Biochemist: Which surface does this two-helix minibinder cover on its target, an HTH arsR-type domain-containing protein from Streptomyces?

The target sequence: MPPDVFSALANPVRRQLLDALRNGPRAVNDLAGRFELSRPAISEHLQVLRQARLVREEPRGRQRFYHLEPMPLAEVGEWLHPFEHYWRARMSSLRDLLDETALDEKDLDMKDLDEQGVDTKPTDQHSKDPQP

The starting binder: MSRRRRERKERVLRATVRVAREIGRGLDRYVRRRRERLRELGYSEAEAAEIAAVIREILVEQMAPERPPLLERAARILAR

The predicted pose of the binder on its target:
């Protein structure tokens, strides 16, 4: 993994610029407008990304469009992917407990209503009482 | 508040704290292993430290969209 890729990713603005390019190429003016930064400041960030081969430049008339290069990002993903699985598993175990807790709370609410004598069911001959 | 509701709240609190600690310790270990791997690949200590810090920052950002909704749900249970 070349250090220039991670150096390029070190700045949060550059990570956000890459995110803005996920759905297609964008012109420098469009990116400058989105980030409330001057055009020269955006161009400097884009040149750092281009030197790391994370984006490529396409001239279109007076404008330059920048395209995301997916292969170096896939390498970054391989460095991150095992930890993503780890933390997602931990969050899933908490979610499972919260789901169980919601079910228990529903049962407790029904018990509280029964203890107060509130009828929580339609009137009928209930099946658990075989006696008249 | 009934005894069963208190016990449920305690379970949720312990699990929330446990999960947060496991993720934090796991992150520290993972970043350290990445830093060591970079040294094995020939990067200097300064380079490995800088790259490891970026890896940590990206991983924290990855977790951010998922953590607030789940923690908010746990907090609602604890507030009852």
């Amino acid at each position: 993994m070349p250090p220039d890729v991670f150096s390029a990713l070190a700045n949060p603005v550059r990570r956000q610029l890459l995110d803005a390019l996920r759905n297609g190429p964008r012109a420098v003016n469009d990116l400058a407008g989105r980030f409330e930064l001057s055009r020269p400041a955006i161009s400097e960030h884009l040149q750092v990304l281009r030197q790391a081969r994370l984006v490529r430049e396409e001239p279109r008339g007076r404008q330059r469009f920048y395209h995301l290069e997916p292969m170096p990002l896939a390498e970054v993903g391989e460095w991150l992917h095992p930890f993503e699985h780890y933390w997602r598993a931990r969050m899933s175990s908490l979610r499972d407990l919260l789901d169980e807790t919601a079910l228990d709370e529903k049962d407790l609410d029904m018990k509280d209503l029964d203890e107060q004598g509130v009828d929580t069911k339609p009137t009928d001959q209930h099946s658990k009482d075989p006696q008249p | 508040m009934s005894r069963r509701r208190r016990e449920r709240k305690e379970r949720v609190l312990r699990a929330t704290v446990r999960v947060a600690r496991e993720i934090g310790r796991g992150l520290d270990r993972y970043v350290r292993r990445r830093r060591e791997r970079l040294r094995e690949l020939g990067y200097s200590e300064a380079e490995a430290a800088e790259i490891a810090a970026v890896i940590r920052e990206i991983l924290v950002e990855q977790m951010a969209p998922e953590r607030p909704p789940l923690l908010e749900r746990a907090a609602r249970i604890l507030a009852r």

Structural biologist: It covers the target's N-terminus and a helical stretch from about W79 to T101, where aromatic and aliphatic side chains lie among charged ones. All structures and binding effects here come from computation, with nothing measured.

Biochemist: Does L38→A make the binder stick better?

Structural biologist: Yes, predicted binding improves, and this becomes the baseline. In the first helix, leucine packs against target W79, which alanine only grazes. The pose shifts, adding contacts with target P3, S7 and L108, so the smaller side chain may let the binder settle better.

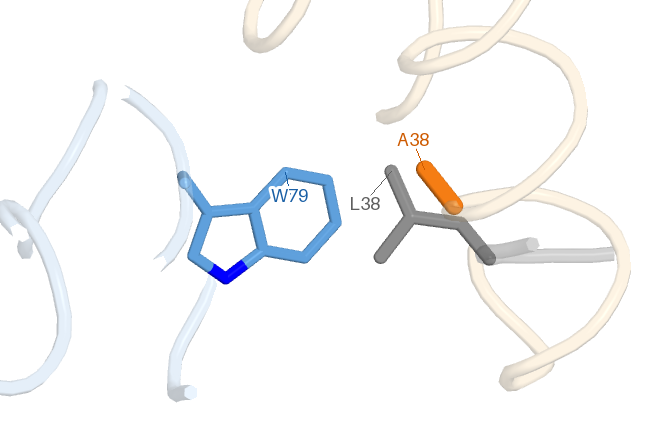
L38→A beside target W79, with the old side chain gray, the new one orange and target residues blue. These views use one predicted model apiece and draw its polar contacts as dashes; the text follows the consensus of the predictions, so the two can differ.

Biochemist: Does Y30→I/Y43→T/I77→L sacrifice binding strength?

Structural biologist: Yes, predicted strength falls sharply, and no reliable pose emerges. The tyrosines hydrogen-bond to the backbone of target W79 and M1, while I77 meets target L98 and T101. Losing those long aromatic side chains may matter, but the three effects cannot be separated.

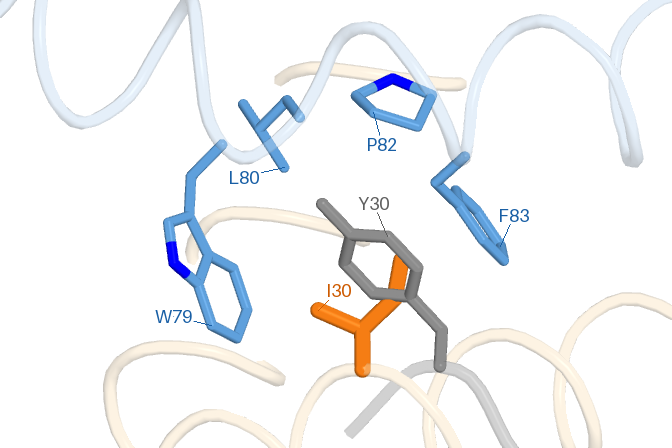
Y30→I with target W79, L80, P82 and F83.

Biochemist: Is V12→Y beneficial, detrimental or neutral?

Structural biologist: Detrimental, by prediction. Valine fits against target L98 and T101. Tyrosine reaches more leucines, but the binder moves, losing contacts from I23 and E66 to target M91 and W87. The ring is probably too bulky here.

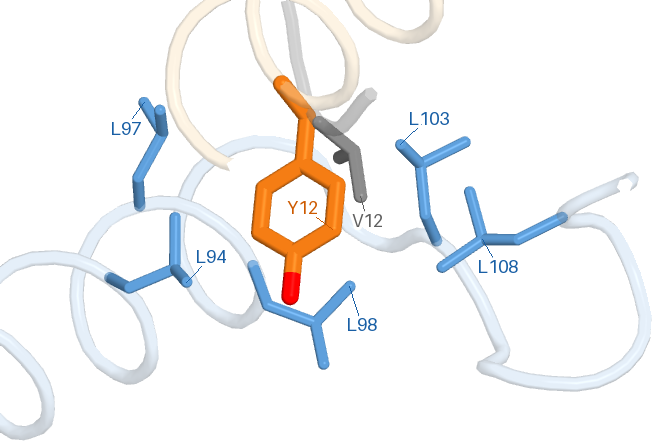
V12→Y near target L94, L97, L98, L103 and L108, with the old binder laid onto the new pose.

Biochemist: Is I23→L worth it?

Structural biologist: Probably not; binding is predicted to fall. Isoleucine sits against target W87, R90 and M91. Leucine trades M91 for Y86 as the pose shifts, suggesting that branching matters as well as hydrophobicity.

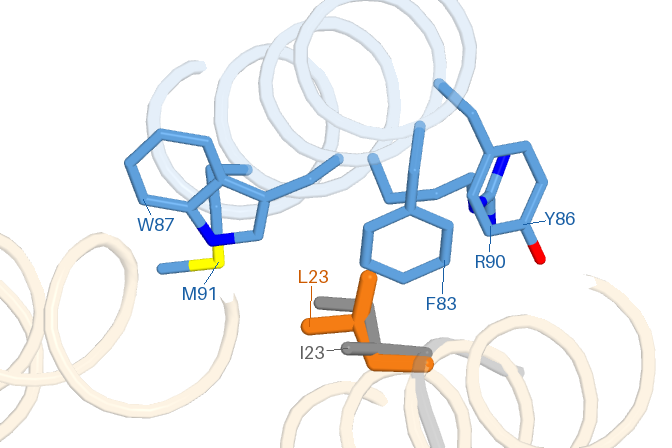
I23→L among target F83, Y86, W87, R90 and M91.

Biochemist: Does Q62→R tighten the binder's hold?

Structural biologist: Yes, modelled binding improves, so it joins L38→A in the baseline. In the second helix, glutamine's hydrogen bond to target E84 becomes a salt bridge. Complementary charge is a plausible reason, though the pose also adjusts.

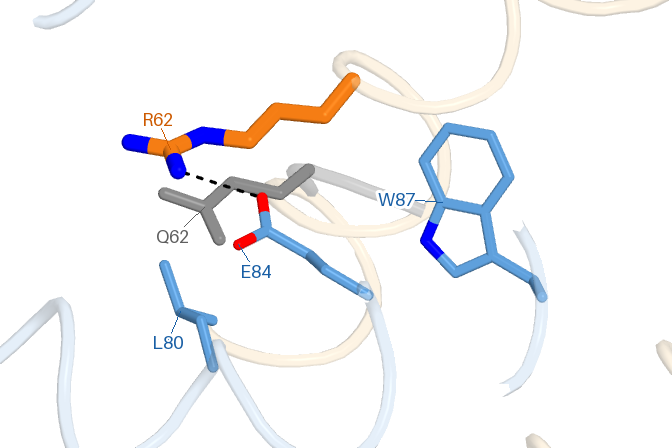
Q62→R with target L80, E84 and W87.

Biochemist: Does E66→P cost binding strength?

Structural biologist: Yes, a great deal in the prediction. Glutamate lies against target W87 and forms a salt bridge with target R88. Proline keeps neither contact and, lacking a backbone NH, may also distort the second helix.

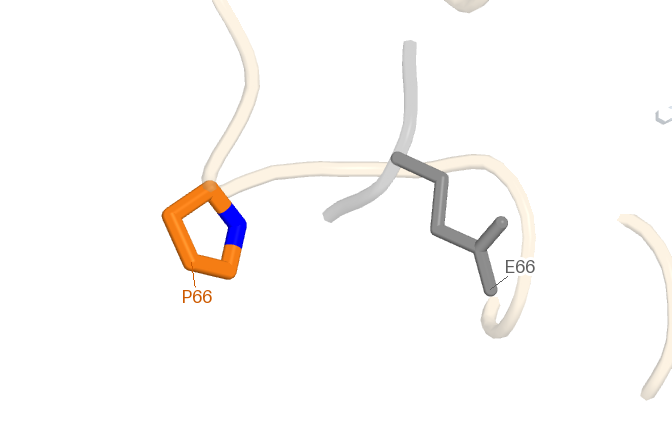
E66→P, with the old binder laid onto the new pose and no target residue near enough to draw.

Biochemist: Which label fits L27→Y: beneficial, detrimental or neutral?

Structural biologist: Strongly detrimental, as computed. Leucine rests on target F83, whereas the tyrosine variant has no dependable pose. A larger ring with a polar tip probably cannot fit this hydrophobic spot.

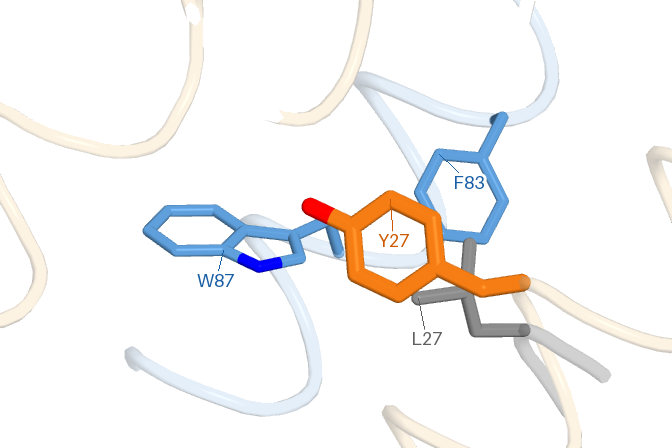
L27→Y beside target F83 and W87.

Biochemist: Would E50→M be worthwhile?

Structural biologist: Not for binding; essentially no change is expected, and the baseline stands. Glutamate just brushes target S7 and A10, while methionine packs against target P3, F6 and S7. The shifted pose gains and loses contacts elsewhere, perhaps cancelling any benefit.

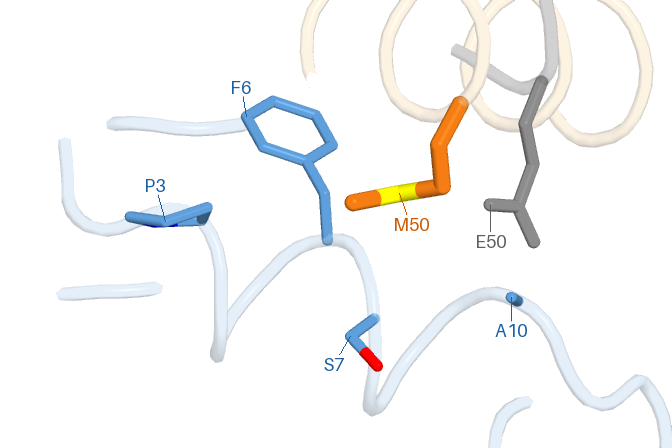
E50→M with target P3, F6, S7 and A10.

Biochemist: Does K9→W/Y30→M/P68→S make it stick better?

Structural biologist: No, predicted binding is far worse, with no trustworthy placement. In the baseline, K9 touches target L108, P68 touches target M91, and Y30 lies on target P82 and F83. Both variants lacking Y30 fare badly, though neither isolates it.

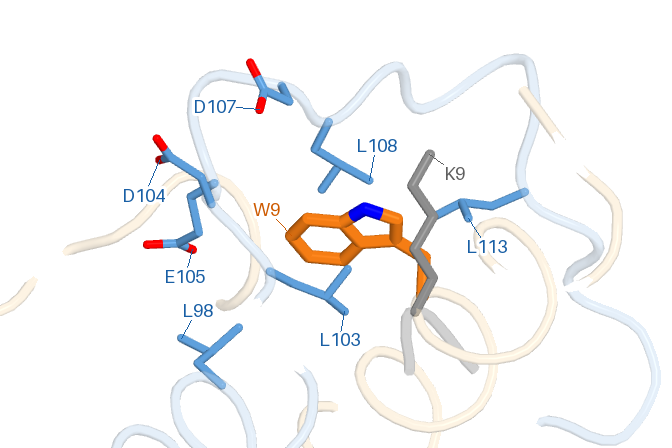
K9→W near target L98, L103, E105 and L108.

Biochemist: Is strength sacrificed with R33→I?

Structural biologist: Yes, heavily in the model. This first-helix arginine scarcely reaches target P132, and isoleucine has no consistent partner. The pose shifts, losing contacts with target L97, T101 and L108, but the local contacts do not explain so large a drop.

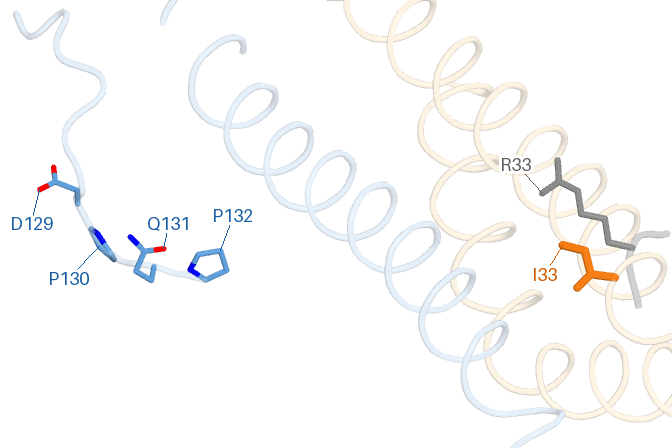
R33→I near target D129, P130, Q131 and P132.

Biochemist: How would you label E66→R?

Structural biologist: Very detrimental, by prediction. Like proline, arginine loses the contacts with target W87 and R88, and it could repel R88. Since arginine suits helices, the shared loss points to glutamate's own interactions.

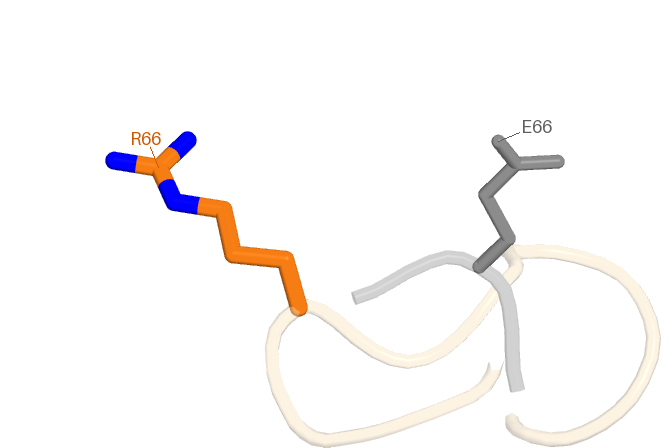
E66→R, with the old binder laid onto the new pose and no target residue close enough to show.

Biochemist: Is K9→Y worth making?

Structural biologist: Probably not; weaker binding is expected. Lysine touches target L108. Tyrosine keeps that, adds packing on target L103 and D112, and hydrogen-bonds to D112 and the D109 backbone. Those gains do not explain the decline, though this acidic stretch may prefer a positive neighbour.

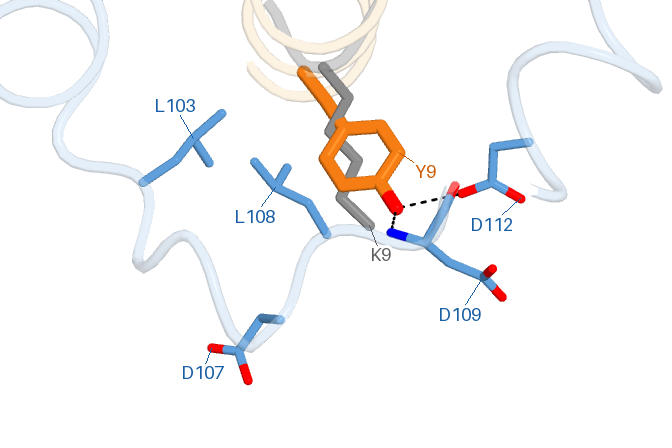
K9→Y with target L103, D107, L108, D109 and D112.

Biochemist: Does L71→A improve binding?

Structural biologist: No, it is predicted to be much worse. This second-helix leucine spans target M91 and L94, while alanine reaches only L94. The binder's E66 also loses its salt bridge, so leucine's bulk may support the surrounding interface.

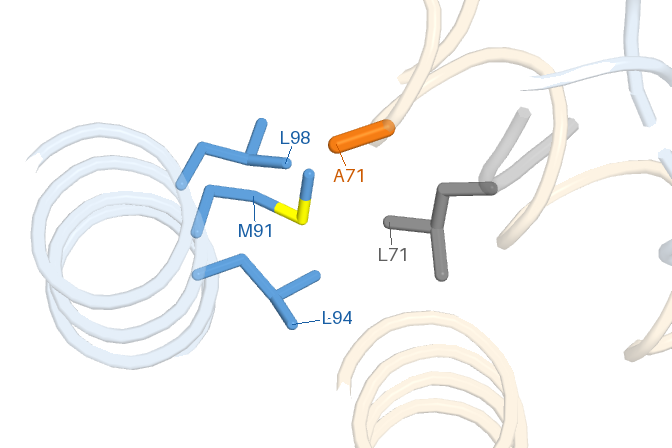
L71→A near target M91, L94 and L98, with the old binder laid onto the new pose.

Biochemist: Does R62→W give up binding strength?

Structural biologist: Yes, the computed loss is large. Tryptophan packs against target L80 and E84 but cannot form the salt bridge, and the displaced binder loses contacts with target T101 and L108. Arginine outperforms both glutamine and tryptophan, consistent with a need for positive charge.

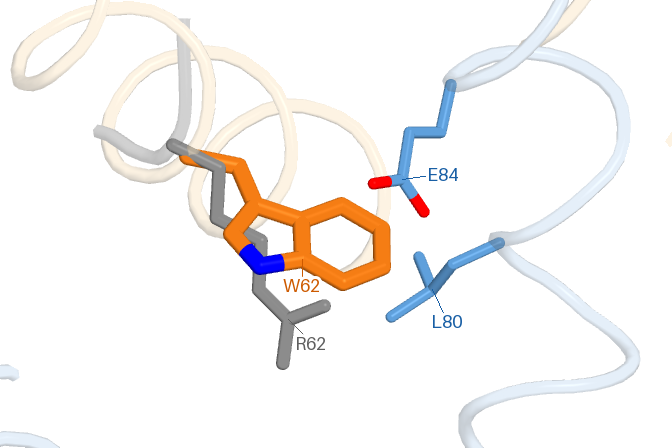
R62→W beside target L80 and E84.

Biochemist: Beneficial, detrimental or neutral for R6→H/Y43→R/L78→F?

Structural biologist: Severely detrimental in the prediction. In the binder's loop, position 43 switches from target M1 to P3. R6's faint contact with target Q116 and L78's packing on target T120 both disappear. No single substitution can be blamed.

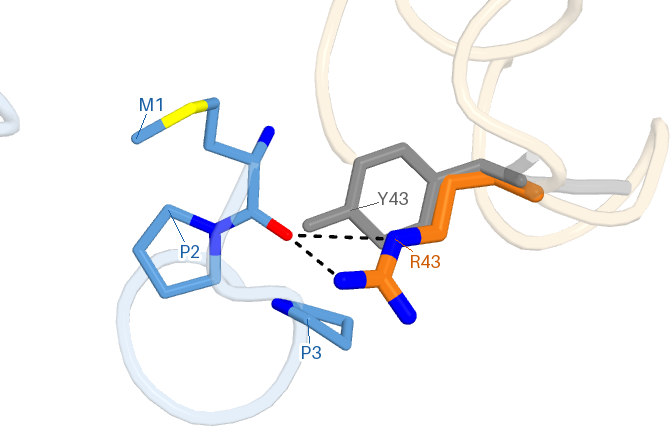
Y43→R with target M1, P2 and P3.

Biochemist: Is V54→W worth considering?

Structural biologist: Probably not; modelled binding declines. Valine nestles against target F6, L9 and A10. Tryptophan reaches target L9, R15 and V76, while the binder's E57 and E61 both lose their salt bridges to R15. The ring seems to crowd them out.

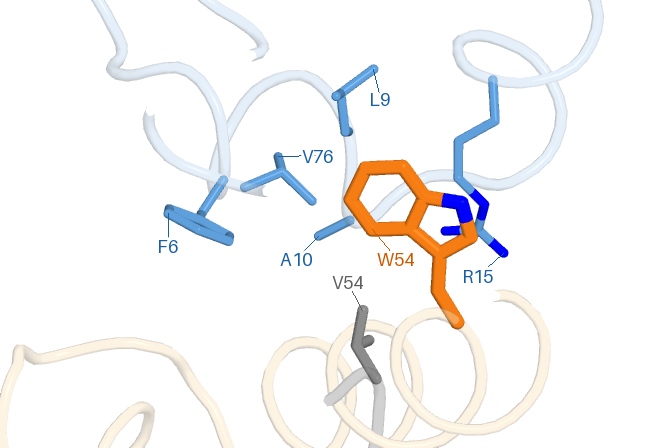
V54→W among target F6, L9, A10, R15 and V76.

Biochemist: Does L13→F/L41→N/E61→Q help it stick?

Structural biologist: No, predicted binding drops steeply and the pose is uncertain. L13 lies near target L113, L41 packs on target W79, and E61 pairs with target R15. Added bulk, lost hydrophobicity or lost charge could each contribute.

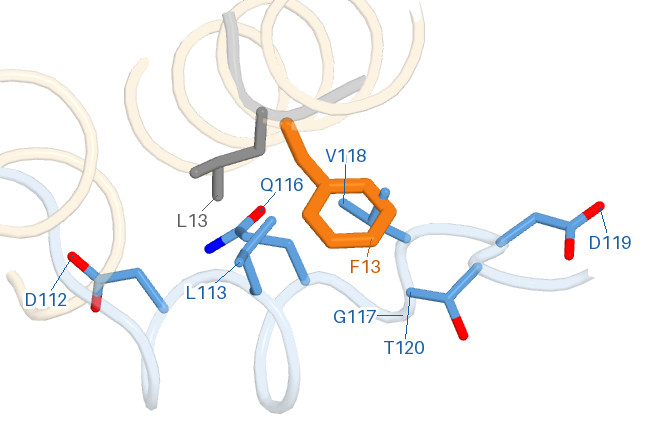
L13→F near target D112, L113 and Q116, with the variant laid onto the earlier design's pose.

Biochemist: Does E22→K/R29→E/E66→D sacrifice strength?

Structural biologist: Yes, a large loss is predicted, with no convincing pose. R29 has no regular partner, but E22 and E66 pair with target R90 and R88. Lysine reverses one charge and aspartate shortens the other's reach; either might be responsible.

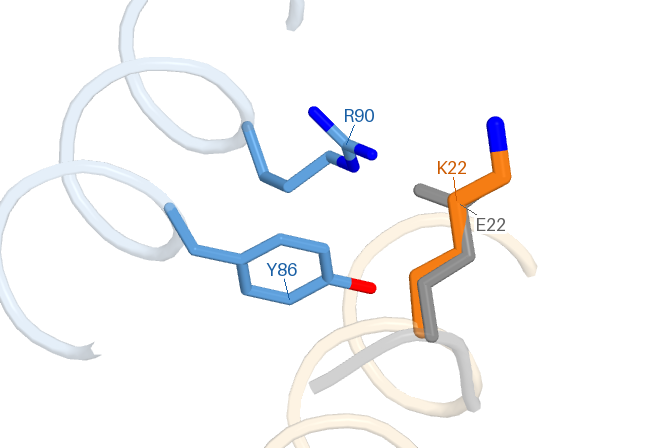
E22→K beside target Y86 and R90.

Biochemist: What label does R25→E/R34→Q/L59→S get?

Structural biologist: Beneficial, by prediction, and all three enter the baseline. Position 25 loses marginal contacts with target P122 and T123, position 34 stays on target W79, and serine at 59 keeps target F83 but releases L80. The shifted pose restores binder I23 against target M91. Credit belongs to the combination.

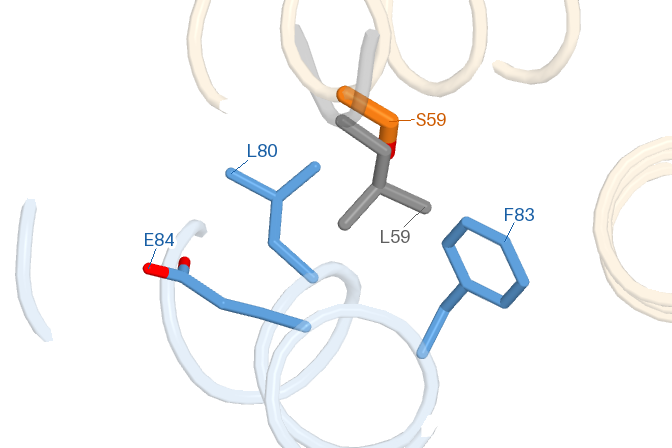
L59→S with target L80, F83 and E84.

Biochemist: Which design is best overall?

Structural biologist: That one, carrying R25→E/R34→Q/L38→A/L59→S/Q62→R. It is predicted to bind far better than the start, with a confidently modelled interface.

Its sequence: MSRRRRERKERVLRATVRVAREIGEGLDRYVRRQRERARELGYSEAEAAEIAAVIREISVERMAPERPPLLERAARILAR

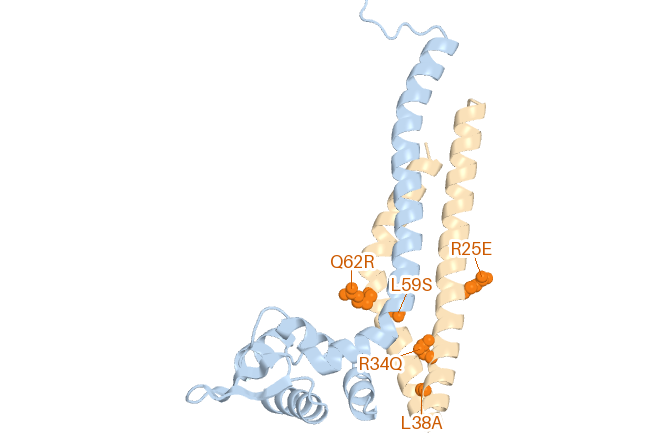
The final complex, with the target pale blue, the binder pale orange and side chains differing from the start as orange spheres.

Biochemist: So what does this target want from a binder?

Structural biologist: The predictions favor closely fitted aliphatic side chains: binder V12 against target L98, I23 against W87 and M91, L27 against F83, V54 against F6 and L9, and L71 near M91 and L94. They also favor complementary charges, with binder R62 facing target E84 and binder E66 facing target R88. Binder E22 pairs with target R90, and E57 and E61 with target R15; these and binder Y30 look worth keeping, though none is tested alone.

Beside target W79, they favor alanine over leucine at binder position 38. They argue against large aromatics at binder positions 9, 12, 27, 54 and 62, against shrinking L71, and against replacing E66 or making R33 an isoleucine. Across these rounds, extra contacts from a bigger side chain count for less than preserving the fit and charge pairs around it.